Researcher: A phenylalanine sits on a helix among charged side chains at this site on the ketopantoate reductase PanE/ApbA C-terminal domain, from the Terrabacteria group.

The target is: MLNVGVNQTCMVYGTTYGGVINEEEPHRTFISAMREVIAVANAEGIALSEKELNMYVSLIASLQPDLMPSMAQDRINKKPCEVDAFSGKLIELAERHGLHVPVNRFLNRQAKEIESEYI

The starting nanobody is: EVQLVESGGGLVQPGGSLRLSCAASGYTGTFFVMGWYRQAPGKGREFVAAIFDFGSADYADSVKGRFTISRDNSKNTVYLQMNSLRAEDTAVYYCAAYETYGGINEYWGQGTQVTVSS

Computed backbone of the complex, before any changes:
Amino acid sequence: MLNVGVNQTCMVYGTTYGGVINEEEPHRTFISAMREVIAVANAEGIALSEKELNMYVSLIASLQPDLMPSMAQDRINKKPCEVDAFSGKLIELAERHGLHVPVNRFLNRQAKEIESEYI
Amino acid sequence: EVQLVESGGGLVQPGGSLRLSCAASGYTGTFFVMGWYRQAPGKGREFVAAIFDFGSADYADSVKGRFTISRDNSKNTVYLQMNSLRAEDTAVYYCAAYETYGGINEYWGQGTQVTVSS
């Protein structure tokens, strides 16, 4: 779960760790997607909270700002990505618990559309 | 208190059109996401469409090409233009607003009935 928000957000926006931390729209999307992950994890009996989110954000902010996670690199290299391994599973779990995850659904759809352009 | 009020539902023949509106009151900001869900008799609530405050929209596969979501951020209002309606579109349509500032907050309307029948 720790990679879902940053990987997909960087891929969809074509940006870096620095972009997801410092640019308003990628940042809002990243944080919102992570809060959805926390809600689903809690429904699955996994103890996550805003504390873990804040620690993860601090970690990402400490990385070199020009670096990219694997899904964003896949976009640059025009390789198929693992979108169903990240947000697809989250969406499935959310539906089982009656939870709504519109930000992760958006990221999943956008990643699939990006991938469809190079197949 | 935040309230969402839907309008525009009704009875229509197959192939017809309806336009749903949903106005939010009691909220001074702009919702990050607004959207529509629907629930047919005997079924769970299903995603129809969503639109972000930055303008991007997302649609369920079953409605792509027939439904168009739009919003007016200055009025905190979301719209759903439904064209080429089918019997399978019959459901109660619920407006939703979604705010993630300071945690996740979901707001739901009371629902408006859409019936597609010959």

Modeller: Every structure and shift in binding here is computed, and none is confirmed by experiment. Numbering runs sequentially along each chain, without an antibody scheme. Mutations are always in the binder, and each variant faces the incumbent, the best design so far.

Researcher: How would binding shift with S56R and Y101D? Binder S56 rests on target F106, and binder Y101 grazes target R35.

Modeller: It would probably strengthen, and both mutations carry forward. R56 keeps target F106, reaches Y13 and forms a salt bridge with E25, while D101 only grazes target R35. Arginine's reach may help, but its effect isn't isolated.

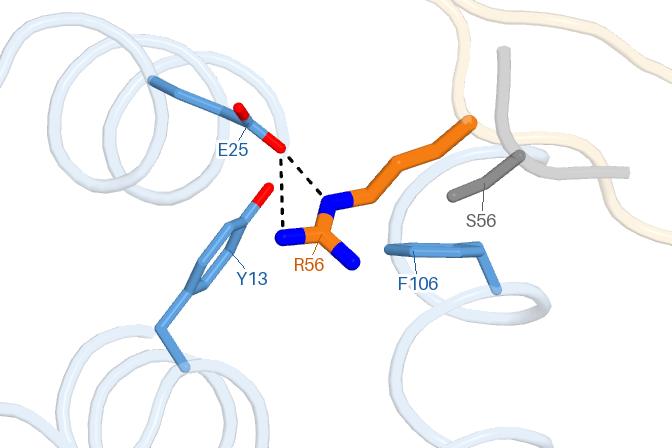
S56R beside target Y13, E25 and F106, with the old side chain gray, the new one orange and target residues blue. Throughout, dashed lines are the polar contacts of just the one model drawn; only those that persist from model to model count as bonds in the text.

Researcher: I'm curious whether D58S, T100V and E106G give a firmer hold. The aspartate pairs with target R109, the threonine hydrogen-bonds to target S32, and the glutamate to target H100.

Modeller: No, the predicted hold is far weaker. No reliable pose emerges, so I can only suspect that removing these polar groups together costs too much.

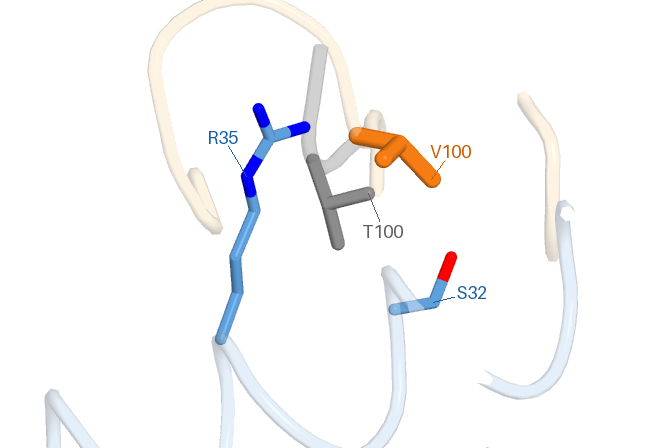
T100V beside target S32 and R35.

Researcher: Does E106M do anything to binding? That CDR3 glutamate both leans on and hydrogen-bonds to target H100.

Modeller: Yes, it strengthens predicted binding and joins the incumbent. M106 lies against target H100 without the hydrogen bond, and binder I104 moves from target R35 to A39. A nonpolar chain seems to suit the histidine ring.

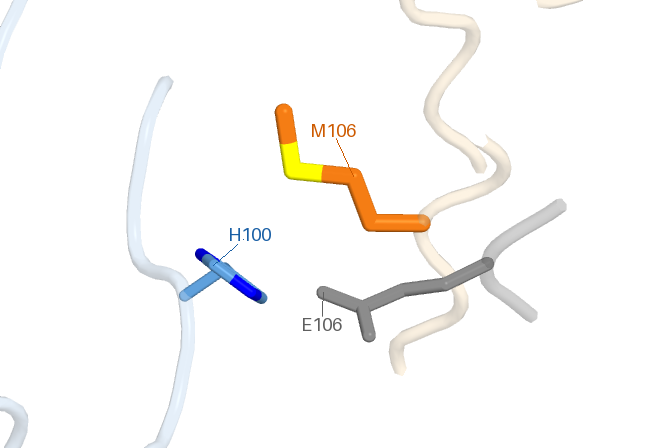
E106M beside target H100.

Researcher: What shift would V33I, I104V and N105K bring? Only I104 has steady contacts, with target E36 and A39.

Modeller: Binding would probably strengthen, so all three stay. V104 adds target R35, I33 brushes target V103, and K105 has no lasting partner. Binder M106 also gains target P102. The fit may be snugger, though no single mutation earns the credit.

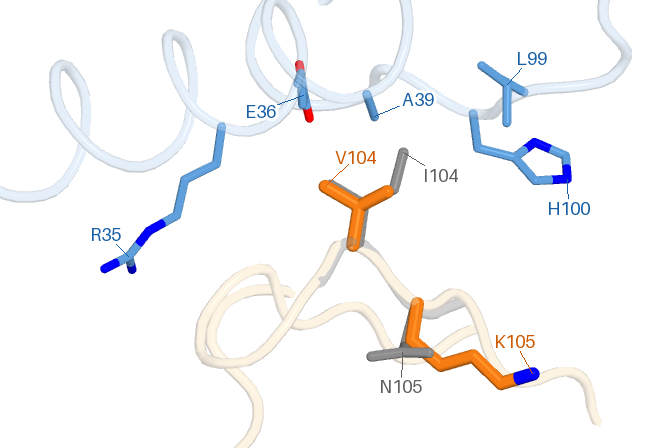
I104V and N105K with target R35, E36, A39 and H100.

Researcher: Is the target held more firmly with F52I, T100R and D101E? Binder F52 touches target F106, T100 touches target S32 and R35, and D101 now pairs with that R35.

Modeller: No, less firmly in the prediction. I52 retains target F106, but R100 loses the bond to target S32 and brings positive charge near R35, while E101 loses the salt bridge. Repulsion plausibly contributes.

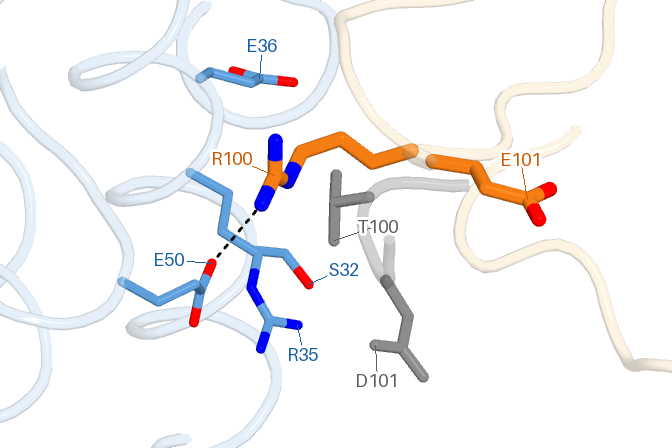
T100R and D101E with target S32, R35, E36 and E50.

Researcher: Do R56P and Y98R affect binding? Binder R56 spans target Y13, E25 and F106. Binder Y98 covers target P102 and hydrogen-bonds to E36 and the H100 backbone.

Modeller: Yes, they greatly weaken computed binding. P56 keeps only target F106. R98 retains the backbone bond and forms a salt bridge with target E36, but binder T100 loses its bond to target S32. Proline may sacrifice reach and strain CDR2, though either mutation could be responsible.

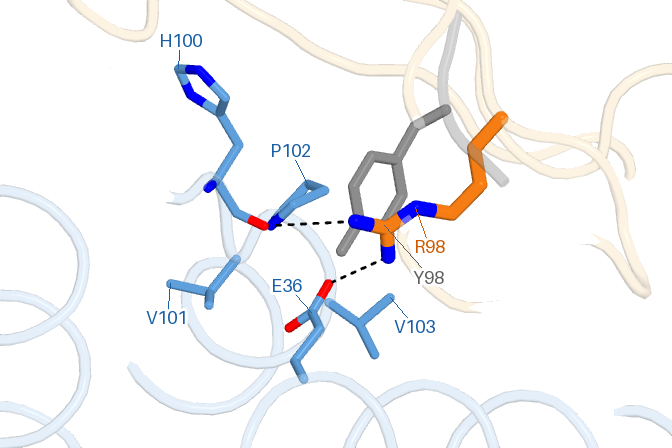
Y98R beside target E36, H100 and P102.

Researcher: How would binding respond to F54S? That CDR2 ring lies against target E25.

Modeller: It would likely weaken. Serine gains a hydrogen bond to target E25, but binder Y98 loses its bond to the target H100 backbone. A small polar group apparently cannot replace the ring's broad surface.

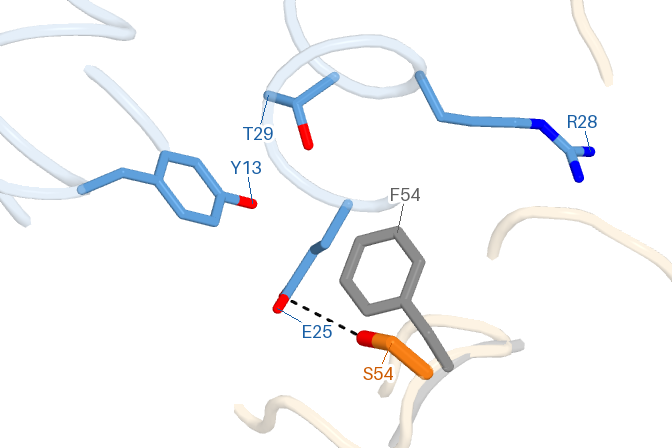
F54S with target Y13, E25, R28 and T29.

Researcher: I wonder whether the reversions I33V, R56S and D101Y tighten binding. The isoleucine brushes target V103, while the arginine and aspartate pair with target E25 and R35, respectively.

Modeller: No, binding is predicted to be much looser. V33 still brushes target V103. S56 hydrogen-bonds to target E25 but loses Y13, and both salt bridges disappear. That suggests R56, D101 or both matter.

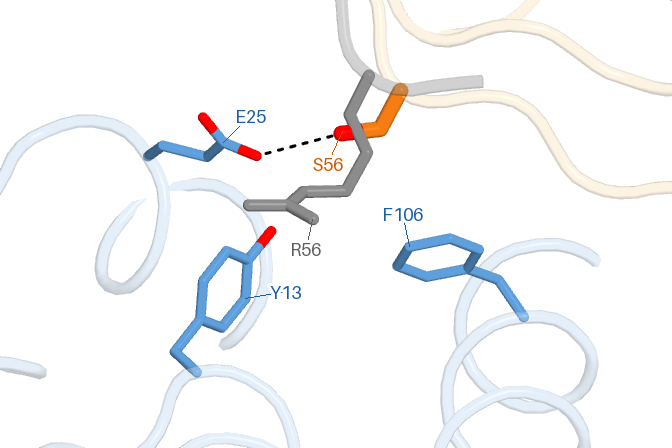
R56S beside target Y13, E25 and F106.

Researcher: Does F52R make any difference? The binder's ring sits against target F106.

Modeller: Yes, predicted binding falls sharply. There is no trustworthy pose to inspect, but a charge is probably costly to bury against that hydrophobic surface.

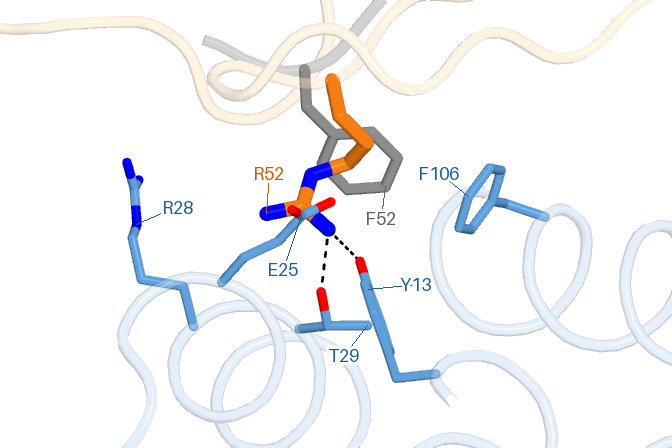
F52R with target Y13, E25, R28 and F106.

Researcher: How would binding move with Y98V? The tyrosine touches target P102 and bonds to E36 and the H100 backbone.

Modeller: It would likely weaken. V98 keeps only target P102, presumably because valine is short and its side chain cannot hydrogen-bond.

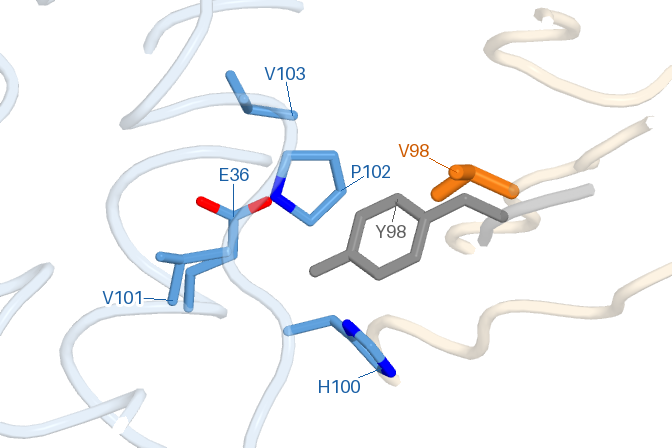
Y98V beside target E36, H100 and P102.

Researcher: Would T100K leave the target more firmly bound? The threonine hydrogen-bonds to target S32 and rests against R35.

Modeller: No, a weaker grip is expected. K100 gives up those contacts and approaches target R28. Like arginine earlier, it appears to put positive charge where the target already has some.

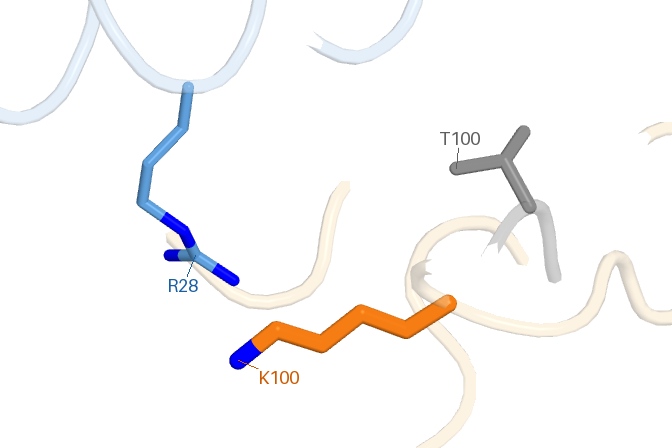
T100K near target R28, with the old binder laid onto the new pose.

Researcher: Does Y98L alter binding? It replaces the same tyrosine linking target E36, H100 and P102.

Modeller: Yes, modelled binding weakens. Leucine also holds only target P102, so more hydrophobic bulk than valine offers seems no substitute for the polar contacts.

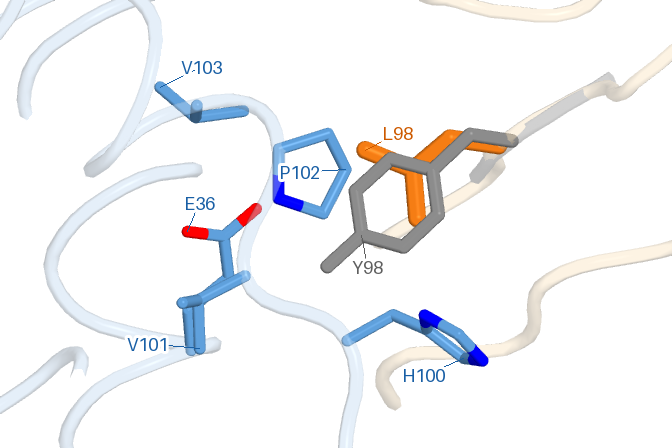
Y98L beside target E36, H100 and P102.

Researcher: Where would F32V with I33D take binding? In CDR1, F32 meets target R28, S32 and V103, and I33 skims that V103.

Modeller: It would probably weaken. V32 only grazes target S32 and V103, and D33 grazes target P102. A carboxylate beside nonpolar residues may be costly, but this pair cannot separate the two effects.

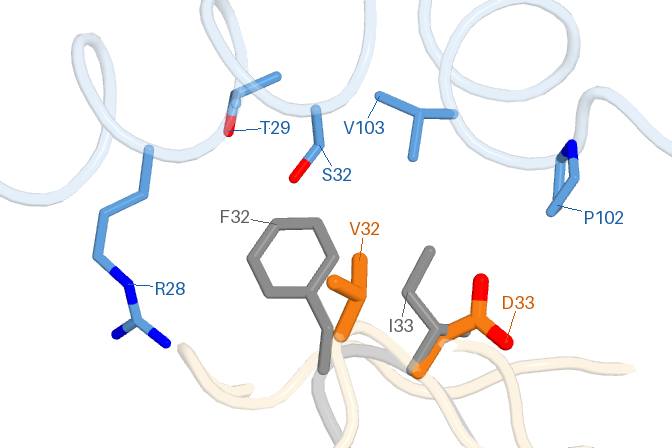
F32V and I33D with target R28, S32, P102 and V103.

Researcher: I'm curious whether M106R firms up the complex. The methionine lies against target H100 and P102.

Modeller: No, the predicted hold is far weaker. R106 hydrogen-bonds to target H100 but loses P102, and binder Y98 loses its bond to the target backbone. Glutamate and arginine both bond to the histidine yet trail methionine, suggesting nonpolar contact matters more here.

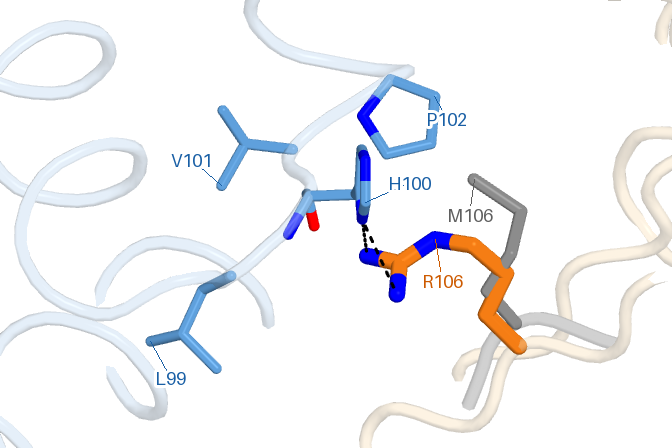
M106R beside target H100 and P102.

Researcher: Do F54Y and Y98H change anything? Binder F54 rests on target E25, and Y98 bonds to target E36 and the H100 backbone.

Modeller: Yes, they weaken computed binding. Y54 adds hydrogen bonds to target Y13 and T29, but binder R56 loses that Y13 and its salt bridge to target E25. H98 keeps its bond to target E36 while missing the backbone. Either set of losses might outweigh the gains.

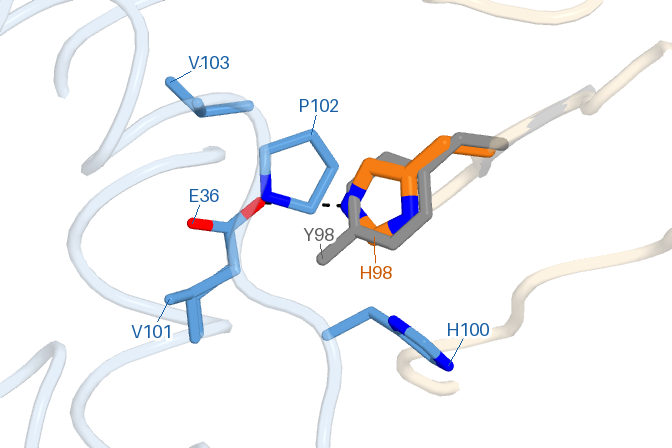
Y98H beside target E36, H100 and P102.

Researcher: How would binding shift with F52L, replacing the ring that meets target F106?

Modeller: It would probably strengthen, making this the incumbent. L52 keeps target F106, while in CDR1 the T30 backbone bonds to target R28, F32 gains target T29, and I33 settles onto target V103. A smaller hydrophobic residue may let the neighboring loop sit closer.

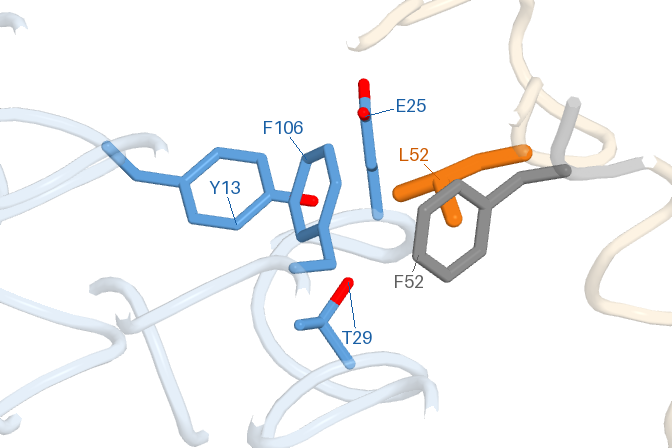
F52L with target Y13, E25, T29 and F106.

Researcher: Does F32V alone give a firmer hold? The binder's ring now touches target R28, T29, S32 and V103.

Modeller: Yes, a firmer hold is predicted, and the mutation stays. V32 keeps target S32 and V103. Binder I33 trades target V103 for F106, R56 gains target V12, and D58 leans on target Q110. Yet binder R56 and E99 lose salt bridges to target E25 and R28, so contacts don't fully explain the gain. It points to I33D as the earlier problem, although position 52 also differs.

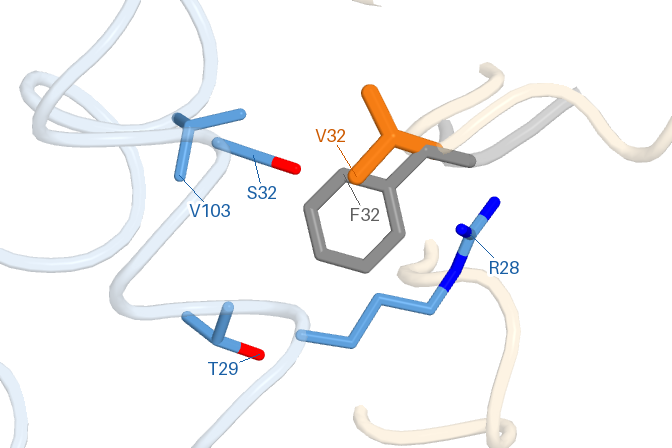
F32V beside target R28, T29, S32 and V103.

Researcher: Which design is best overall?

Modeller: The one carrying F32V, V33I, F52L, S56R, Y101D, I104V, N105K and E106M. It is predicted to bind far better than the start, with a confidently modelled interface.

Its sequence is: EVQLVESGGGLVQPGGSLRLSCAASGYTGTFVIMGWYRQAPGKGREFVAAILDFGRADYADSVKGRFTISRDNSKNTVYLQMNSLRAEDTAVYYCAAYETDGGVKMYWGQGTQVTVSS

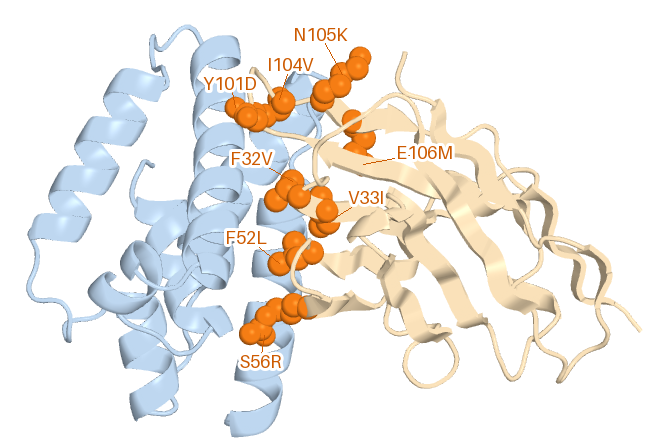
The final complex, with the target pale blue, the binder pale orange and side chains that differ from the start as orange spheres.

Researcher: What does this target want from a binder?

Modeller: The predictions favor nonpolar cover for target P102, V103 and F106, supplied by binder V32, I33 and L52, with methionine at binder 106 against target H100. Aliphatic residues beat phenylalanine at binder 32 and 52, whereas 54 prefers phenylalanine to serine.

They also favor tyrosine at binder 98, combining packing with hydrogen bonds, and a small neutral residue like threonine at 100. Around the edge, the best variant has binder R56 reaching target V12 and Y13, and binder D53 and D58 pairing with target R28 and R109, though their individual contributions aren't isolated.

They disfavor positive charge at binder 52, 100 and 106, valine or leucine at 98 and, less certainly, aspartate at 33.